Client: My target is a DUF6624 domain-containing protein from Actinomycetes: MAQHADQDLPFQLHALQLLTAAVEAGEALPRHFAYLTDRCQVAQQQEQTYGTQYFDNNKGYYGPRPIADPDRLDERRATVGLGPHAEYDAEIRARYGYPPATSEETGR

The starting binder is a nanobody: EVQLLESGGGEVQPGGSLRLSCAASGFTLSRASMSWYRQAPGKQREWVSVIFPDGSTYYAESVKGRFTISRDNAKNTLYLQMSSLRAEDTAVYYCAKLSYRALPGVTHYWGQGTLVTVKP

Where do they meet?

Consultant: At a mostly helical site. The binder's CDR3 lies against target L16, V23, P30, F33, T79 and V80 and makes polar contacts with target E24. CDR2 covers target P30 and T79 to G81, while the framework reaches target R72, E75 and A78. Numbering is sequential along each chain, not by an antibody scheme. Every structure and effect on binding here comes from computation, not experiment.

Client: Binder Y100 rests against target V23, P30, F33 and V80 and hydrogen-bonds to E24 and T79, while binder R101 grazes target T20 and E24. Is Y100W+R101K predicted to hold the target more firmly than the start does?

Consultant: No, less firmly, and no reliable pose emerges. Lysine keeps the charge, so the bulkier tryptophan is the likelier culprit, though neither edit is isolated. The start remains the current lead.

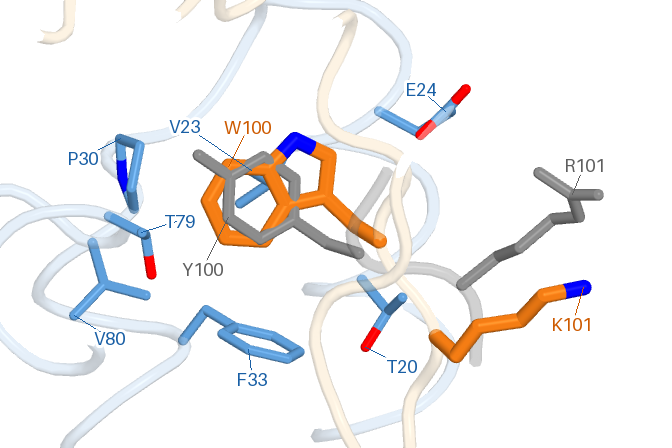
Y100W+R101K beside target T20, V23, E24, P30, F33, T79 and V80, with old side chains gray, new ones orange and target residues blue. Each close-up shows one of several predicted models, with close polar atoms joined by dashes; the text counts only contacts that most of the models share.

Client: Binder P104 skims the target around F33 and Y50, and binder V106 skims target Y50, T79 and V80. Is P104I+V106K a better binder in the predictions?

Consultant: No, a poorer one. Neither new residue keeps a steady contact, binder K97 loses its salt bridge to target E24, and binder L103 leaves target F33. The loop may rearrange at a cost that new packing on target T20 and T79 doesn't repay.

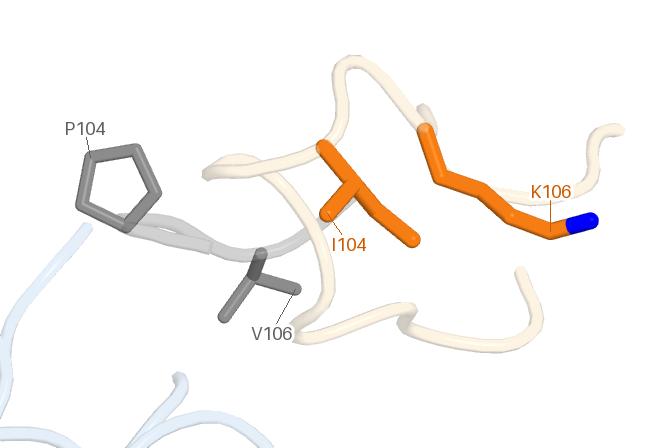
P104I+V106K, with the old binder laid onto the new pose and no target residue close enough to draw.

Client: Binder Y58 lies against target G81, and binder T107 has no lasting contact. Does Y58F+T107S gain or lose predicted affinity?

Consultant: It gains, and becomes the current lead. F58 still covers target G81, and S107 stays off the target. The ring apparently manages without its hydroxyl, but the contacts don't explain the gain or say which edit supplies it.

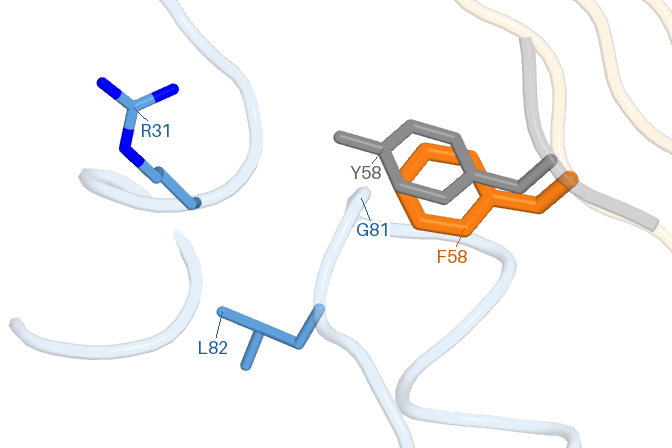
Y58F beside target R31, G81 and L82.

Client: In this lead, binder R31 hydrogen-bonds to the target's A25 backbone and forms a salt bridge with its E27. Binder Y100 sits against target V23, P30 and F33. How would R31Y+Y100R change the modelled interaction?

Consultant: It would weaken it greatly, leaving no trustworthy pose. Arginine plausibly suits that nonpolar patch badly, since burying a charge is costly, although this design alone cannot separate the two edits.

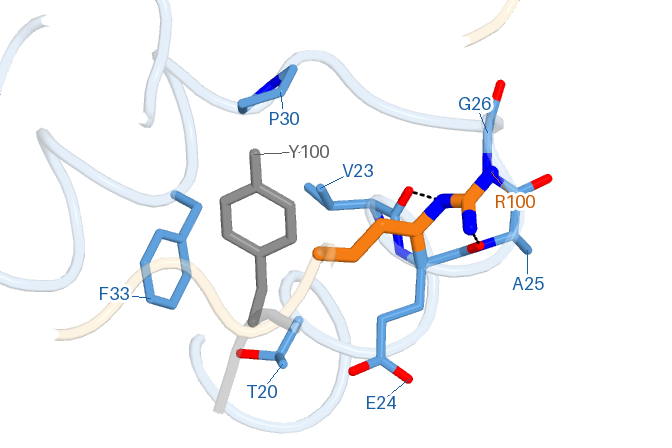
Y100R beside target T20, V23, E24, A25, G26, P30 and F33.

Client: Binder F52 spans target P30, T79, V80 and G81, and binder G105 brushes target F33 and Y50. Should we expect F52T+G105E to bind more firmly than the current lead?

Consultant: No, less firmly. T52 only just reaches target G81, and binder Q44 loses its hydrogen bond to target R72. New contacts appear, including E105 against target R76 and a salt bridge from binder D54 to target R31, but they probably cannot replace a broad aromatic face.

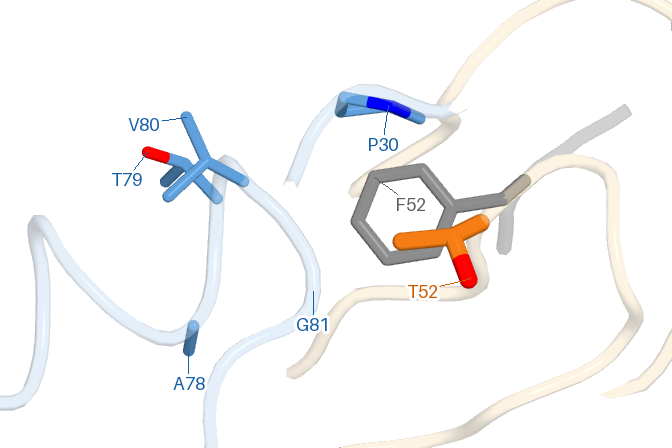
F52T beside target P30, A78, T79, V80 and G81.

Client: Binder L103 touches target L16, and Y100 has its patch on target V23, P30 and F33. Is Y100L+L103N computed to be the better binder?

Consultant: No, a far poorer one, with no dependable pose. Leucine is hydrophobic but lacks tyrosine's flat ring and hydroxyl, while asparagine makes a greasy contact polar. Either could contribute.

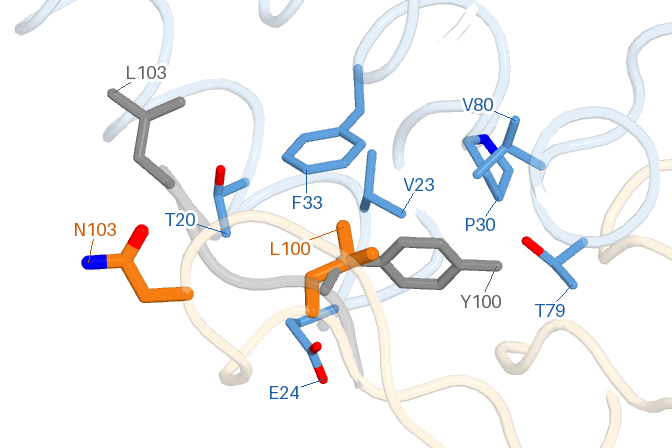
Y100L+L103N beside target T20, V23, E24, P30, F33, T79 and V80.

Client: R31I+G105P replaces the arginine bonded to target A25 and E27, and the glycine near target F33 and Y50. Does predicted affinity rise or fall?

Consultant: It falls. I31 leans on target A25 without the polar bonds, P105 has no stable contact, and binder L103 picks up target T37. The cost might lie in those lost bonds or in proline restricting a backbone that glycine leaves flexible.

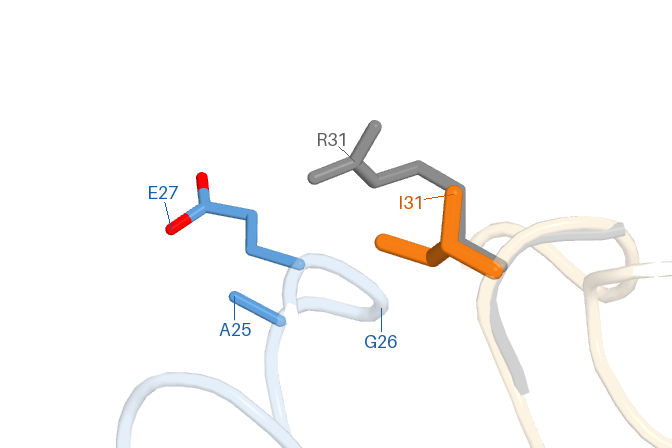
R31I beside target A25, G26 and E27.

Client: Binder K97 forms a salt bridge with target E24, which the backbone of binder Y100 also hydrogen-bonds. Is K97Y+Y100S predicted to be stronger than the current lead?

Consultant: No, much weaker, and its placement is uncertain. It removes both a charge partner for target E24 and the ring covering the nonpolar patch, so both losses may count.

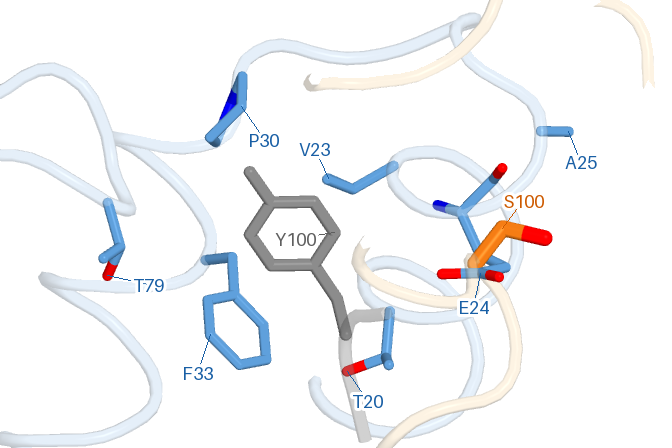
Y100S, with the variant laid onto the earlier design's pose, beside target T20, V23, E24, A25, P30, F33 and T79.

Client: Binder A102 contacts target L16, and G105 lightly meets target F33 and Y50. What would A102I+G105P do to the computed interaction?

Consultant: It would weaken it sharply. With no credible pose, I can only suggest that a bulky branched residue, a constrained backbone, or both disturb the shape of CDR3.

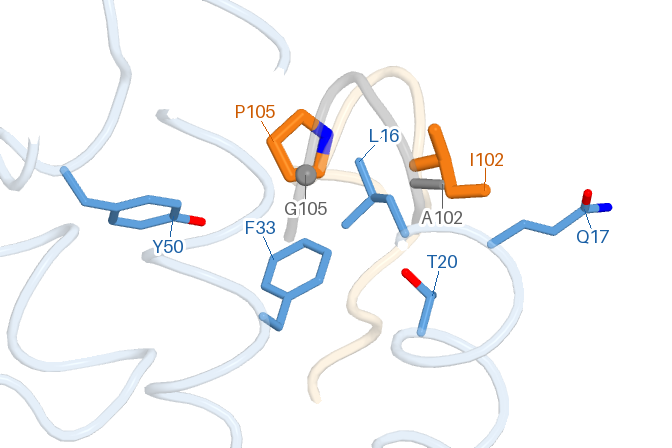
A102I+G105P beside target L16, Q17, T20, F33 and Y50.

Client: Binder L98 rests on target T79, and A102 on target L16. Does L98I+A102P hold the target more firmly in the model?

Consultant: Yes, more firmly. I98 keeps target T79, while P102 reaches target Q17 and T20 as well as L16. Proline's compact ring may fit that helix and steady the loop, though I98 could share the credit. Both edits join Y58F+T107S in the current lead.

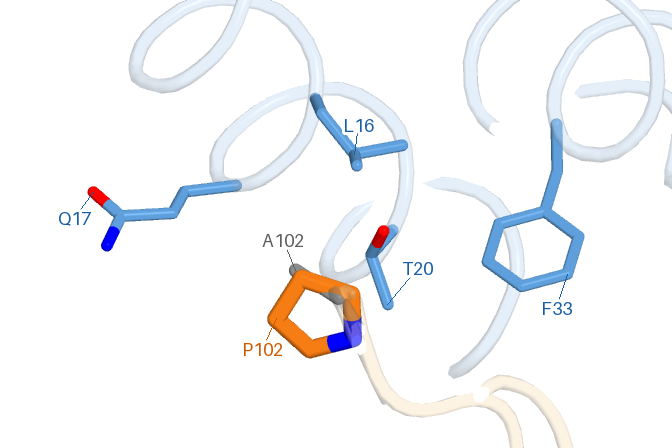
A102P beside target L16, Q17, T20 and F33.

Client: P102M+H108Q replaces that proline on target L16, Q17 and T20, and a histidine grazing target T79. Is it expected to be a better binder?

Consultant: No, a much poorer one. Q108 still grazes target T79 and binder Y100 adds target V80, but M102 finds no steady partner. Losing proline's packing and rigidity seems the likelier cause.

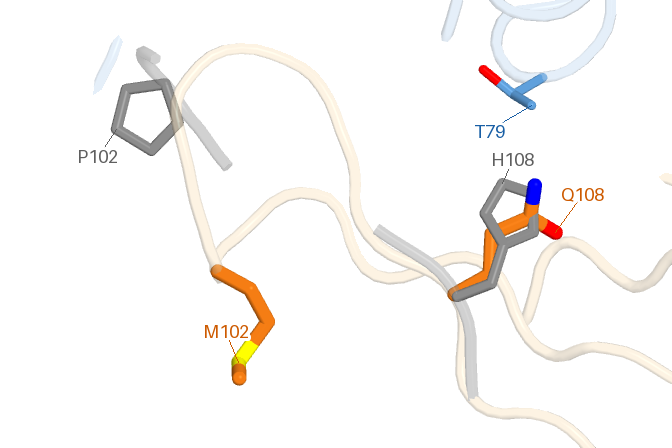
P102M+H108Q beside target T79, with the old binder laid onto the new pose.

Client: Binder R31 still bonds to target A25 and E27, and H108 just reaches target T79. Does R31Y+H108L gain or lose modelled affinity?

Consultant: Neither; it is about the same, and the current lead stays. Y31 only skims target E24, A25 and G26, and L108 makes no lasting contact. Unless the edits offset each other, this salt bridge is dispensable, which points toward Y100R and G105P in the earlier designs that changed binder R31.

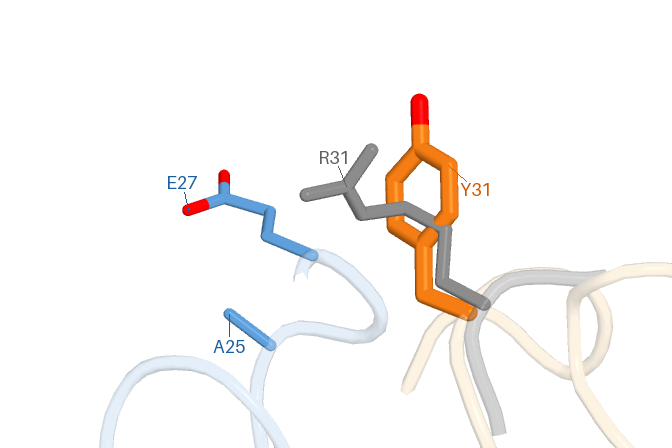
R31Y beside target A25 and E27.

Client: Binder F52 covers target P30 and T79 to G81, and binder D54 brushes target L29. Is F52T+D54S a stronger binder by prediction?

Consultant: No, weaker. T52 hardly reaches target A78 and G81, and binder Q44 again loses target R72, despite new packing on target A78 and a hydrogen bond from binder Y37 to target E75. Two losses sharing F52T suggest that the ring matters.

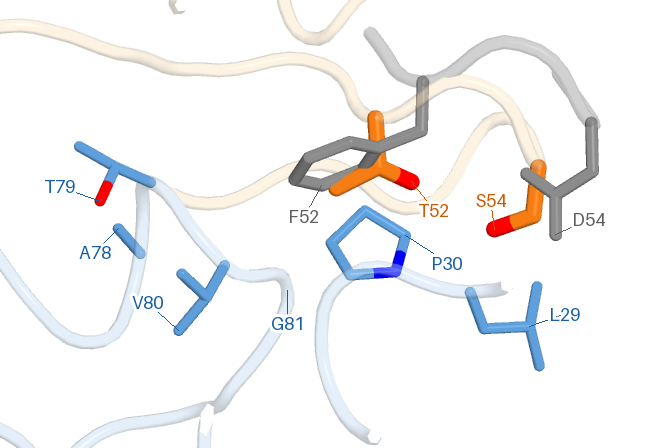
F52T+D54S beside target L29, P30, A78, T79, V80 and G81.

Client: Binder F58 lies on target G81, and V106 skirts target F33, Y50, T79 and V80. How would F58H+V106A alter the predicted interaction?

Consultant: It would weaken it greatly. H58 scarcely meets target G81, and A106 has no steady contact. Binder S99 loses its hydrogen bond to target E24 and P102 leaves target T20, although contacts form along target E24 to G26. The smaller side chains may let the binder shift on the site.

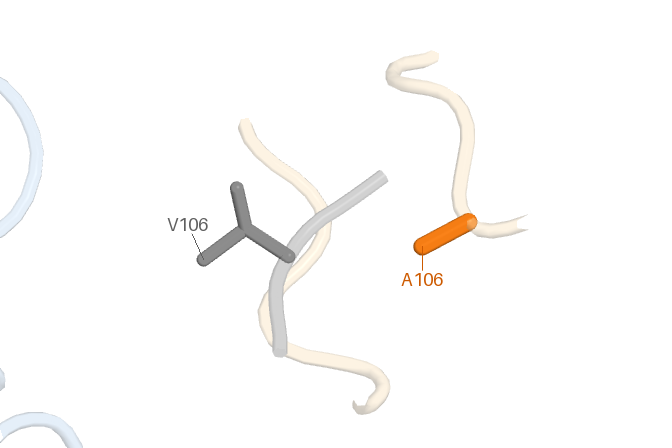
V106A, with the old binder laid onto the new pose and no target residue near enough to draw.

Client: Binder I98 sits against target T79, whose backbone takes a hydrogen bond from binder Y100. Is I98V+Y100R expected to grip more firmly than the current lead?

Consultant: No, far less firmly, with no convincing pose. Valine trims some packing surface, but I suspect mainly the exchange of an aromatic ring for a charge, as in the other Y100R design.

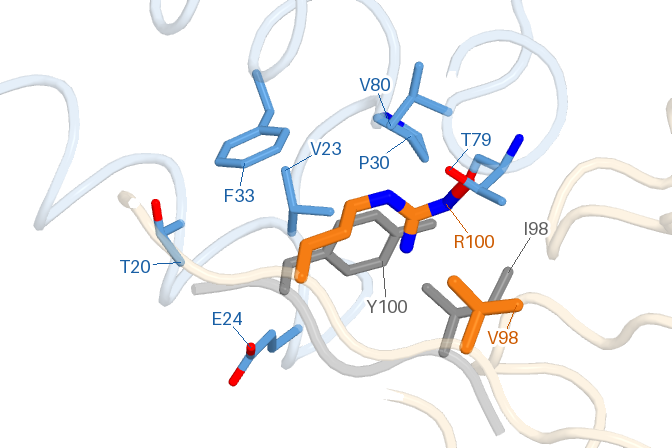
I98V+Y100R beside target T20, V23, E24, P30, F33, T79 and V80.

Client: I98N+G105M changes the isoleucine on target T79 and the glycine beside target F33 and Y50. Does the model make it the better binder?

Consultant: No, a far poorer one that cannot be placed reliably. Asparagine may spoil nonpolar packing, and methionine may crowd the loop.

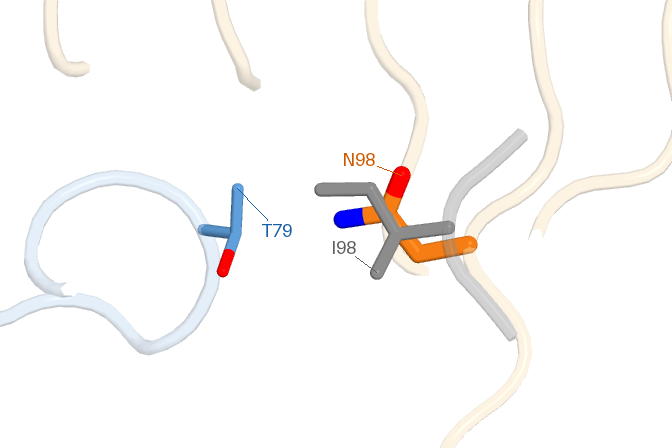
I98N beside target T79.

Client: Which design is best overall?

Consultant: Y58F+L98I+A102P+T107S, predicted to bind far better than the start, with moderate confidence in its modelled interface: EVQLLESGGGEVQPGGSLRLSCAASGFTLSRASMSWYRQAPGKQREWVSVIFPDGSTFYAESVKGRFTISRDNAKNTLYLQMSSLRAEDTAVYYCAKISYRPLPGVSHYWGQGTLVTVKP

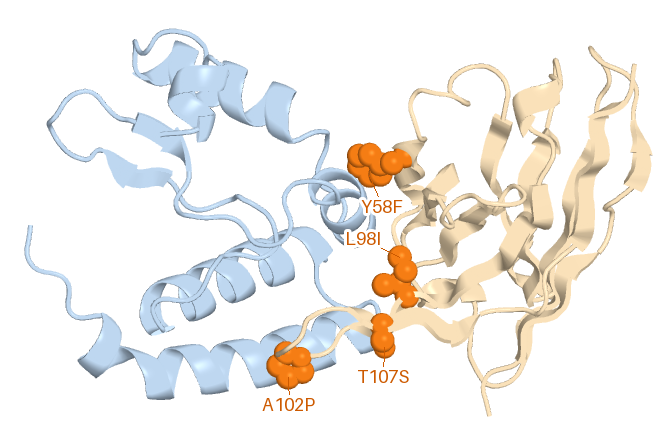
The whole final complex, with the target pale blue, the binder pale orange and side chains that differ from the start as orange spheres.

Client: So what does this target want from a binder?

Consultant: The predictions favor tyrosine at binder position 100, covering target V23, P30 and F33 and hydrogen-bonding to E24 and T79. They favor phenylalanines at binder 52 and 58 around target G81, isoleucine at 98 against target T79, and proline at 102 against target L16, Q17 and T20. Binder K97 and S99 supply polar partners for target E24, while framework Q44 and W47 engage target R72, E75 and A78. Binder R31 appears more negotiable.

They disfavor replacing binder Y100, even with another aromatic, shrinking F52, putting polar residues at 58 or 98, or adding bulk at 102. Every design that changes binder P104, G105 or V106 also loses predicted affinity, perhaps because these lightly touching residues shape the loop. Since the edits all come in pairs, each single-position preference remains an inference.